Scientist: The target is a nucleotide-binding domain containing protein from Ferroplasma sp., possibly just one domain of it: MISIVVGSMTEITEKQIMYVQKSIANNRKSSKNTVVLYYLRDMHFNRIKNKNFLREISISDTLIMSGGETAYSLLDASGFDYLISGEQIMPLISTGIISGGLFNGLHYIIKGGSIGEIDIYEKMIEYAAENFGTG

The starting design is an 84-residue minibinder: MRLRPQASVVVTVSGDDYEIAVARDDDDRRYLFLKSLNSRPLWLQARYSEDDLDRAVAQVRNFARAFLDDDDADELIEALKALV

Predicted structure:
């Protein structure tokens, strides 16, 4: 299971949303990994810090966090200890493993401030599916 | 996993303090790490070997750029390069 959290309208375009939603629908049809997009417009801090929301995404194998503020807010709320760095996918996109807290043992992908290409979220989903698997 | 710092420096960028270090674990594996000292620790560990230091530095840089402006991230990375 792959959870994608986008905390701000400045981190994703409407075209990117449409493209990734088509990819998510196609994955369901082909019995591939389940992917859920959480679009948290305007950084709804109450939702990021909500214990039920954090538990919901904690069942994931991979947590994709778009934007540094979103990533820090989620990691901080989770009570994590540190990140173990993995391979970089491309500039501004980091991967690794979360150590400690509610997200302990989850793979992460963190996308930096660059908007990227229309298919950037699909590329992150494909990388996670191919390299992190269902753990 | 416990890391033993071999060399470290604290760098202030945009009013926030970061610890940059080169460290080893109990098996003498080499790591770069970046740690925020401000509110809660944001701590990244990047393992490397002698032949792939540039890759490990790029991993730390790529991570830092998710949270910091390019100039601030570059300042942290220049401090890291000075340690190695």

Where do they meet?

Colleague: The binder's fourth strand pairs with a target strand, W43 and Q45 making backbone hydrogen bonds along the target's L83 to S85 while resting against its Y82. The binder's first helix lies alongside, touching the target through Q59, N62, F63, R65 and F67. These structures, and every effect on binding we discuss, are computed rather than measured.

Scientist: The starting design is our first parent sequence. Its loop residue M1 grazes target Y82. Does M1L cost us any predicted binding?

Colleague: Yes, some is lost in the prediction. The mutant cannot be placed reliably on the target, and so faint an original contact doesn't explain why.

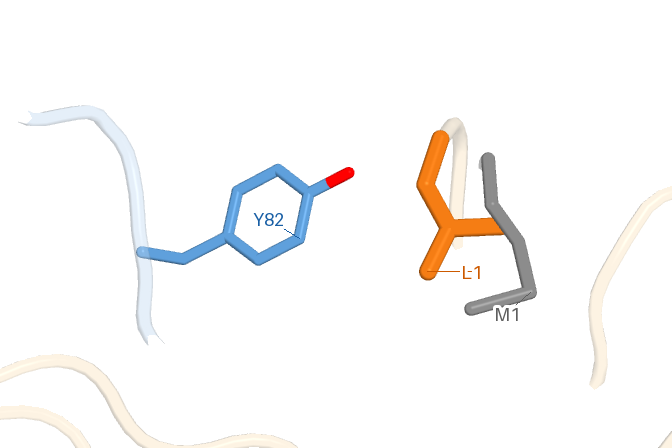
M1L near target Y82, with the old side chain gray, the new one orange and target residues blue. The close-ups each come from a single predicted structure, whose polar contacts are dashed; the text goes by what most predictions agree on, which may be fewer bonds.

Scientist: Binder L42, on the pairing strand, only brushes target F80. Would L42Y be a stronger or a weaker candidate?

Colleague: Much weaker, the prediction suggests, with no dependable bound arrangement. A large, rigid ring may not fit beside the paired strands.

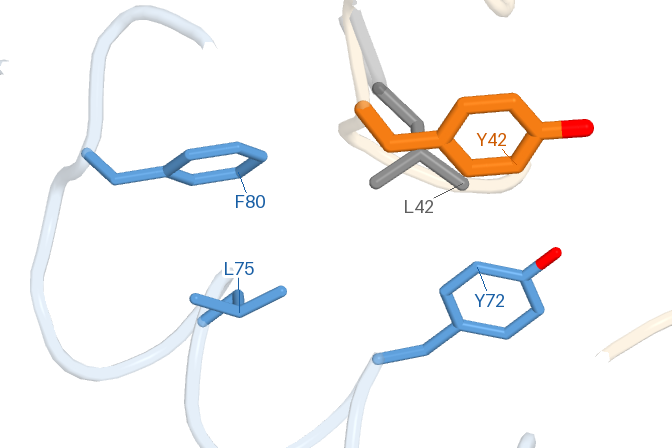
L42Y with target Y72, L75 and F80.

Scientist: Next door, binder loop residue P41 also just reaches target F80. Is P41H predicted to bind more strongly?

Colleague: No, it appears comparable. Histidine settles against F80, and binder F67 picks up target I110, but the added packing brings no clear benefit. The parent sequence keeps proline.

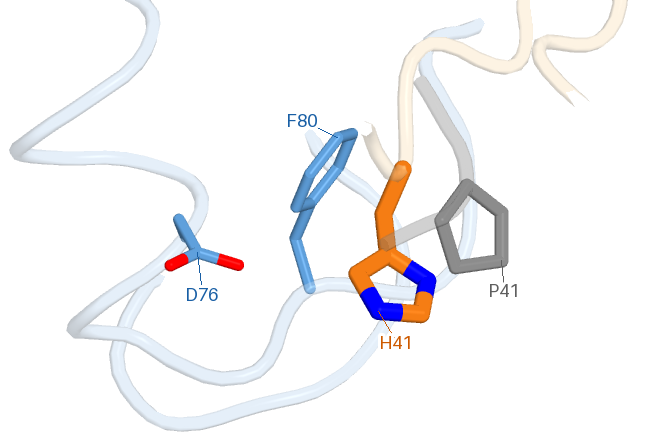
P41H with target D76 and F80.

Scientist: On the binder's helix, N62 lies against target Q88, P91 and L92 and hydrogen-bonds to the backbone of L92 and I93. Should N62S be considered a gain-of-binding mutant?

Colleague: No, it is predicted to be neutral, and isn't kept. Serine preserves those backbone bonds and bonds to target Q88, while binder Q59 and F63 gain packing. A small polar group seems sufficient here.

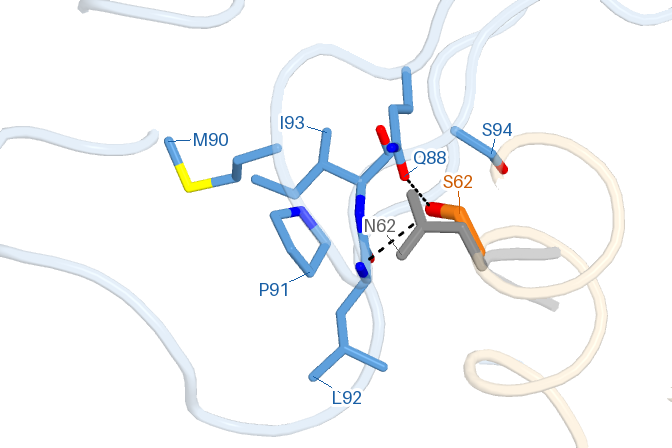
N62S with target Q88, P91, L92 and I93.

Scientist: Binder A66, in the same helix, lightly touches target G68, I110 and G112. Does A66P strengthen or weaken the modelled complex?

Colleague: It weakens it greatly, leaving no convincing predicted placement. Proline lacks the backbone NH that a helix uses for hydrogen bonding, so it may distort this segment.

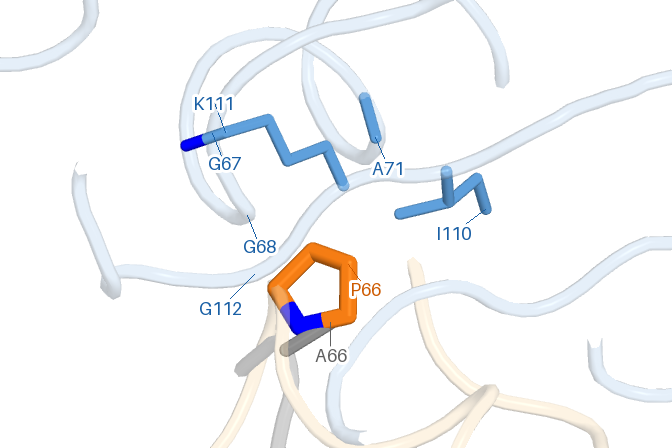
A66P laid onto the earlier design's pose, with target G68, A71, I110 and G112.

Scientist: Binder A58, also helical, skims target Q88. Does A58D cost us anything?

Colleague: No, predicted binding holds. Aspartate stays at the fringe of Q88, and binder F67 gains contact with target I110. The position is probably exposed enough for a charge to stay in water. With no gain, alanine remains.

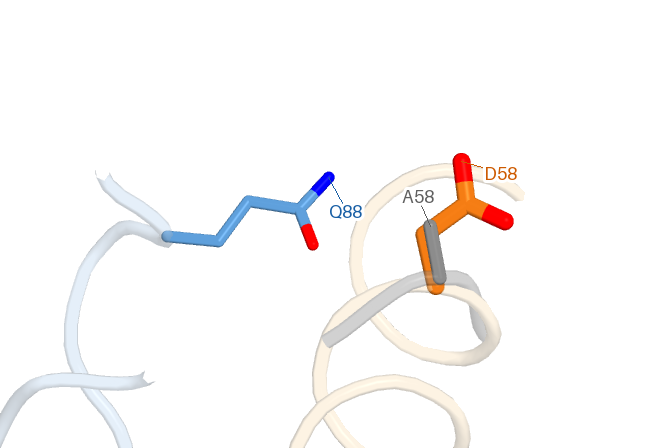
A58D beside target Q88.

Scientist: The binder's helical F67 rests on target G68 and A71. Would F67Y make a stronger or a weaker candidate?

Colleague: A far weaker one by the prediction, which finds no settled pose. Tyrosine adds only a hydroxyl, so the likely trouble is burying that polar group without room or a partner.

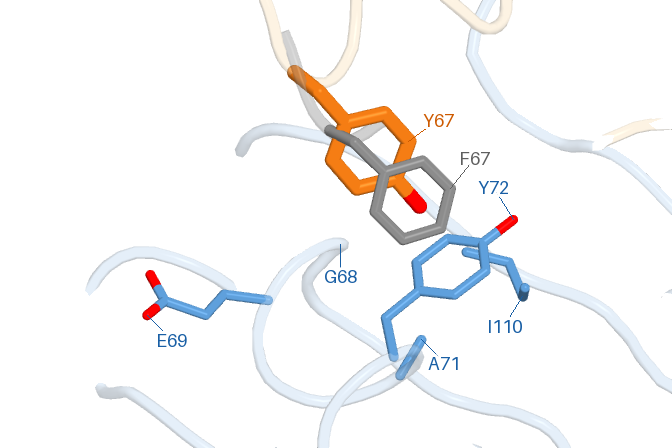
F67Y with target G68, A71, Y72 and I110.

Scientist: Back to binder A66 and its slight contact with target G68, I110 and G112. Is A66E predicted to bind more strongly?

Colleague: No, it is expected to bind far more weakly, and its placement is uncertain. Glutamate generally suits helices, so taken with proline, this suggests a tight spot that needs a small side chain as well as an intact helix.

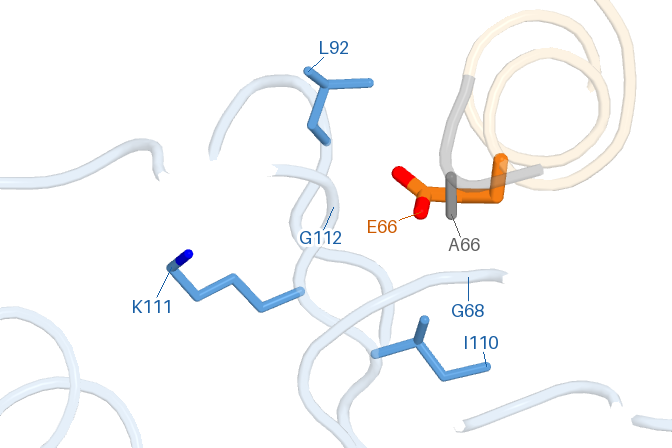
A66E with target G68, L92, I110, K111 and G112.

Scientist: Q59, on the binder's helix, hydrogen-bonds to the backbone of target G86. Should Q59Y count as a gain of binding?

Colleague: No, it is a predicted loss, without a trustworthy pose. A stiff ring may be unable to aim a hydrogen-bonding group at that backbone as glutamine does.

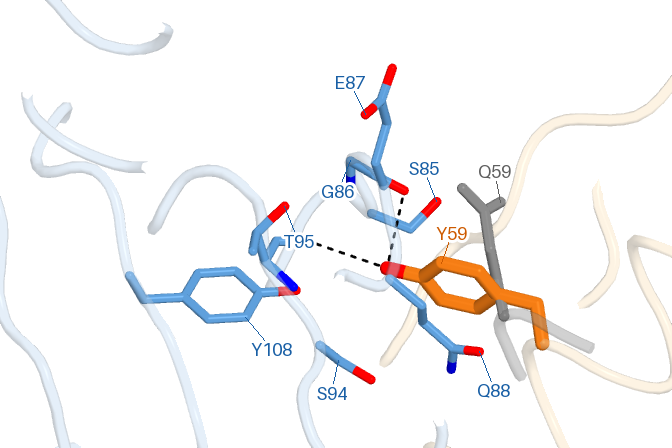
Q59Y with target S85, G86, E87, Q88 and Y108.

Scientist: Suppose that glutamine, with its bond to target G86, becomes arginine. Does Q59R strengthen or weaken the complex?

Colleague: It strengthens the modelled complex, and Q59R enters the parent sequence. Arginine keeps the G86 backbone bond and adds one to target S85, while binder F67 gains packing on target I110. Its long reach and several donors plausibly suit the oxygens along this strand.

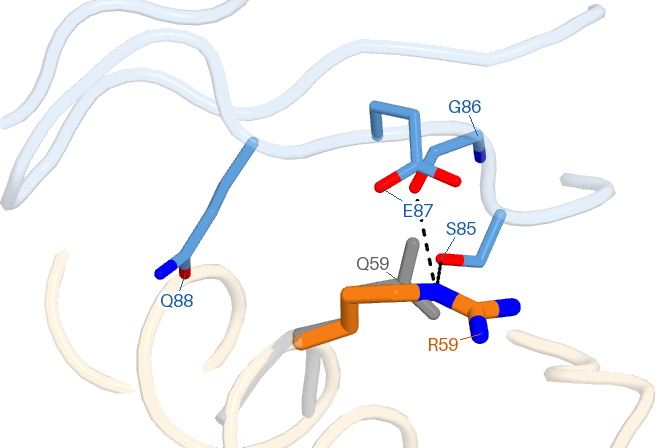
Q59R with target S85, G86, E87 and Q88.

Scientist: Binder N62 now bonds to target Q88 and the backbone of M90, L92 and I93, and still lies against P91. Does N62Y cost us anything?

Colleague: Yes, a great deal of predicted binding, and no reliable pose emerges. Since serine is tolerated, this target loop probably accepts short hydrogen-bonding side chains but has no space for a ring.

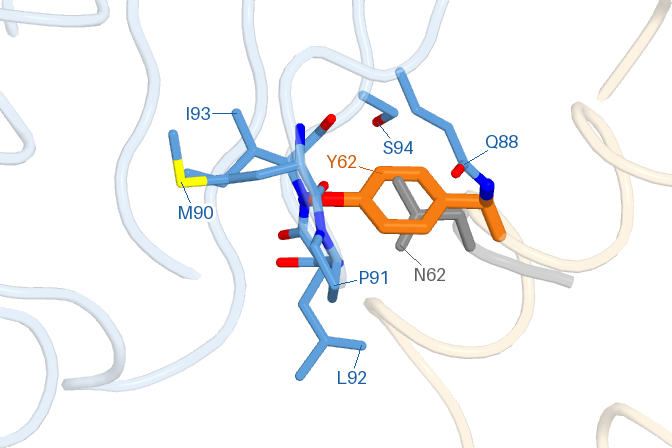
N62Y with target Q88, M90, P91, L92 and I93.

Scientist: The binder's next helical residue, F63, leans on target L83. Would F63Y be stronger or weaker?

Colleague: Much weaker, as computed, with no clear docking position. The hydroxyl lengthens an already large side chain, which may crowd the target's strands.

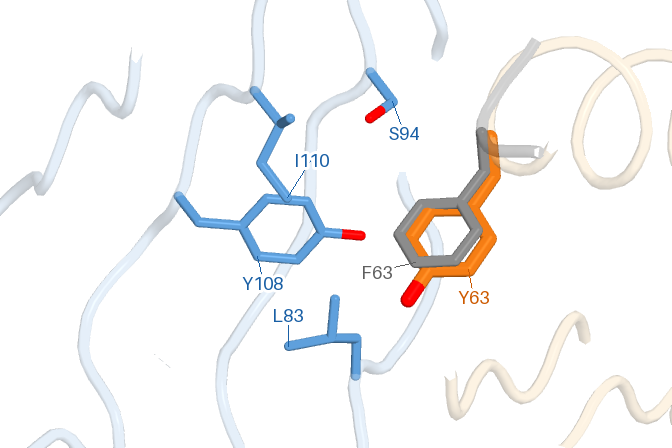
F63Y with target L83, S94, Y108 and I110.

Scientist: Binder R59 bonds to target S85 and the G86 backbone. Is R59K, which keeps the charge, predicted to bind more strongly?

Colleague: No, the prediction is weaker, and the binder sits differently. In that pose lysine forms a salt bridge with target D76, and both packs against target F80 and bonds to its backbone. Positive charge alone apparently cannot replace arginine's hydrogen-bonding geometry.

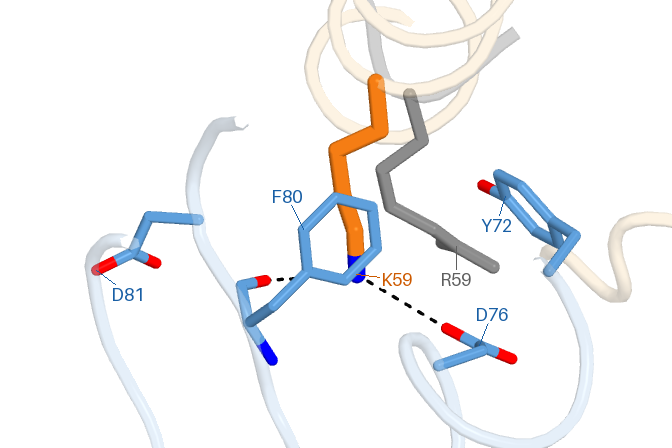
R59K, with the old binder laid onto the new pose, near target Y72, D76, F80 and D81.

Scientist: What about replacing binder F63, against target L83, with an acid? Should F63D be considered a gain?

Colleague: No, computed binding is about level, so phenylalanine stays. Aspartate hydrogen-bonds to target S85, S94 and Y108, and binder P41 gains a backbone bond to target Y72. However, binder R59 trades its bonds to target S85 and G86 for packing, and binder L44 loses touch with S85. The gains and losses may cancel.

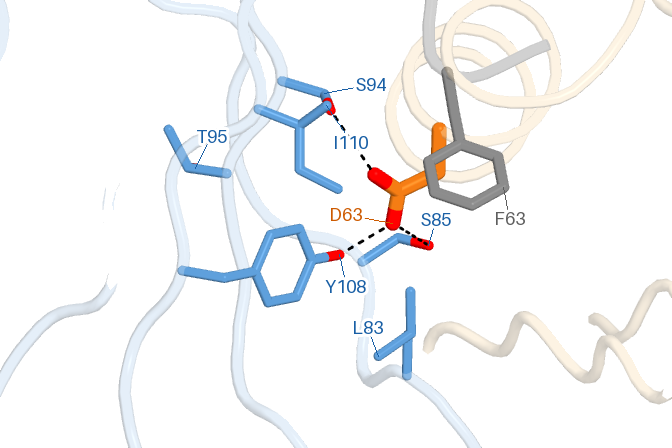
F63D with target L83, S85, S94, T95 and Y108.

Scientist: Take binder R59 again, bonded to target S85 and G86 in the parent sequence. Does R59M strengthen or weaken the complex?

Colleague: It sharply weakens the predicted complex, leaving the pose unresolved. Methionine is long and flexible, but its side chain donates no hydrogen bonds. Across the residues tried here, a flexible stem with a flat, donor-rich tip seems to fit best.

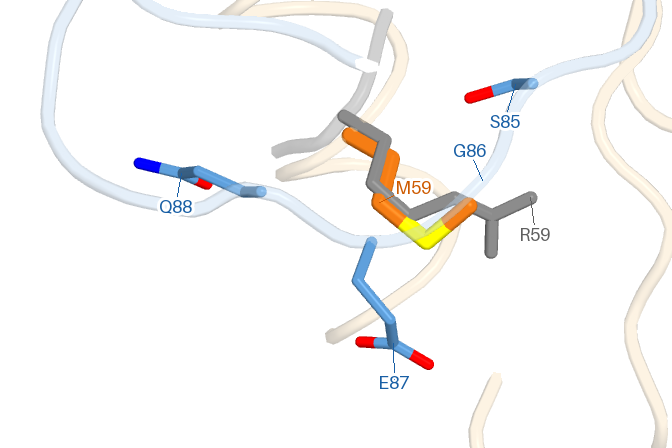
R59M with target S85, G86, E87 and Q88.

Scientist: R55, earlier in the binder's helix, has no consistent contact with the target. Does R55N cost us anything?

Colleague: No, it gains predicted binding and joins Q59R in the parent sequence. Asparagine just reaches target E87, and binder R59 shifts its backbone partner from target G86 to S85. Removing a nearby positive charge may help R59 settle, though these small changes don't fully explain the gain.

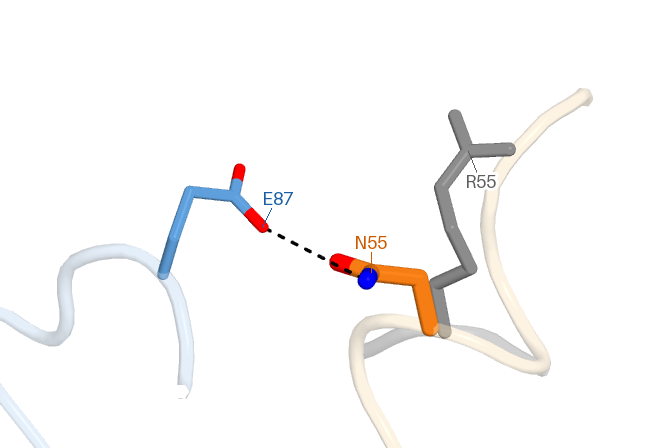
R55N beside target E87.

Scientist: In this parent sequence, binder F63 still sits on target L83. Would F63N be a stronger or a weaker candidate?

Colleague: Stronger, the prediction says, and it is carried forward. Asparagine nestles against target S85 and hydrogen-bonds to target Y108 and the T95 backbone. Binder R59 adds packing on S85, while the binder's loop contacts with target Y72 and Y82 rearrange. A compact, neutral amide may satisfy this polar patch without disturbing R59's bonds as aspartate does, although the aspartate mutant lacks R55N.

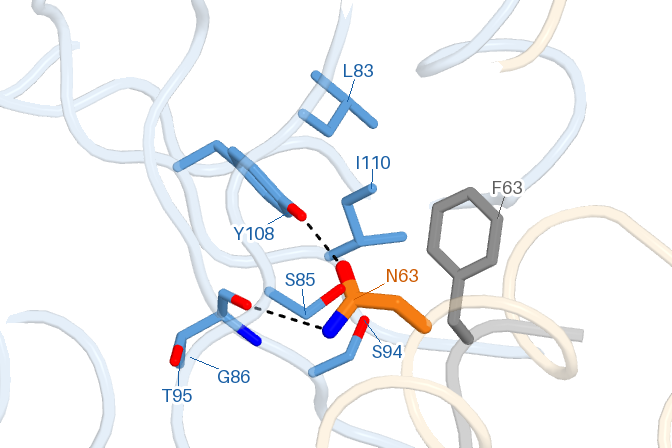
F63N with target L83, S85, T95 and Y108.

Scientist: Binder P41 now bonds through its backbone to target Y72. Is P41S predicted to bind more strongly?

Colleague: No, it is predicted to bind much more weakly. That bond survives, but binder R40 loses its salt bridge to target E69, and binder M1 comes away from target Y82. Serine may let the loop shift. Histidine is tolerated in the starting design, so either bulk or rigidity might serve, or the difference may lie in the parent sequence.

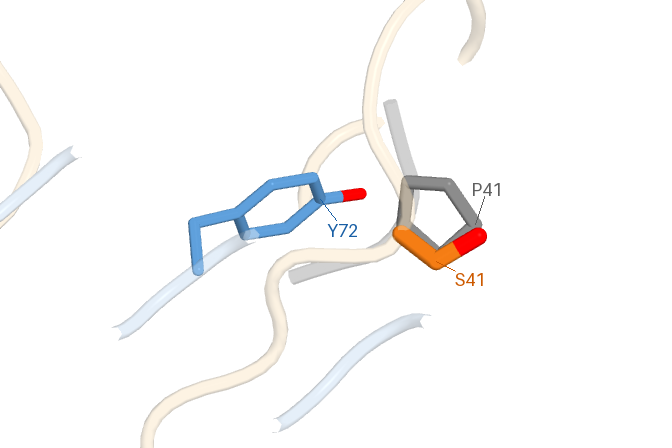
P41S beside target Y72.

Scientist: Binder R40, in that loop, makes the salt bridge to target E69 and lies against target Y72. Should R40E be considered a gain-of-binding mutant?

Colleague: No, the computed loss is large. Glutamate still touches Y72, but the salt bridge goes, as does binder M1's packing on target Y82. Replacing an attraction with two neighboring negative charges is the likely cause.

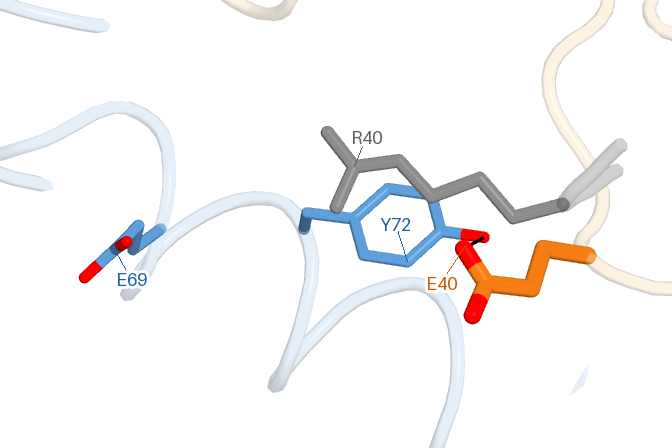
R40E with target E69 and Y72.

Scientist: Which design comes out best overall?

Colleague: R55N/Q59R/F63N, which has a confidently modelled interface and is predicted to bind far better than the start: MRLRPQASVVVTVSGDDYEIAVARDDDDRRYLFLKSLNSRPLWLQARYSEDDLDNAVARVRNNARAFLDDDDADELIEALKALV

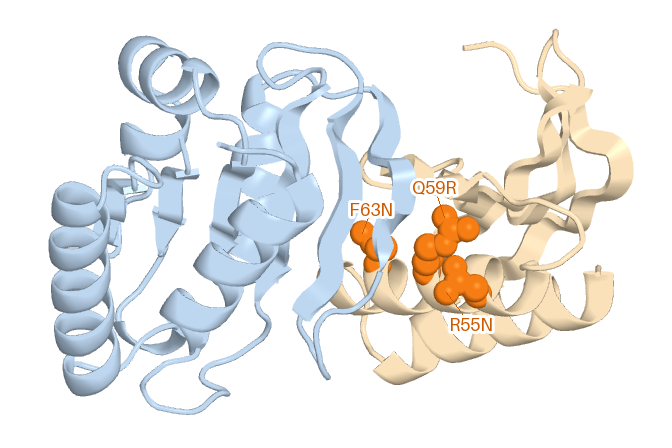
The whole final complex, with the target pale blue, the binder pale orange and the R55N/Q59R/F63N side chains as orange spheres.

Scientist: So what does this target want from a binder?

Colleague: The predictions favor a paired strand with a closely fitting helix beside it. Binder W43 and Q45 bond to the target backbone at L83 and S85 and cover its Y82, while binder L44 rests on L83. Those positions aren't varied, so their side-chain preferences remain open.

On the binder's helix, they favor polar groups facing the target's strands: asparagine at 55, which bonds to target E87 in the final model, arginine at 59 along target S85 to E87, and asparagine at 63 toward target T95 and Y108. Position 62 suits a short polar residue. Further along, the preference turns nonpolar, with a small alanine at 66 against target I110 and phenylalanine at 67 among target Y72, L75, L83 and I110. In the binder's loop, they favor arginine at 40 opposite target E69, with proline beside it.

The predictions argue against tyrosine at binder positions 42, 59, 62, 63 and 67, lysine or methionine in place of R59, and proline or glutamate at 66. In the binder's loops, they disfavor leucine at 1, serine at 41 and a negative charge at 40.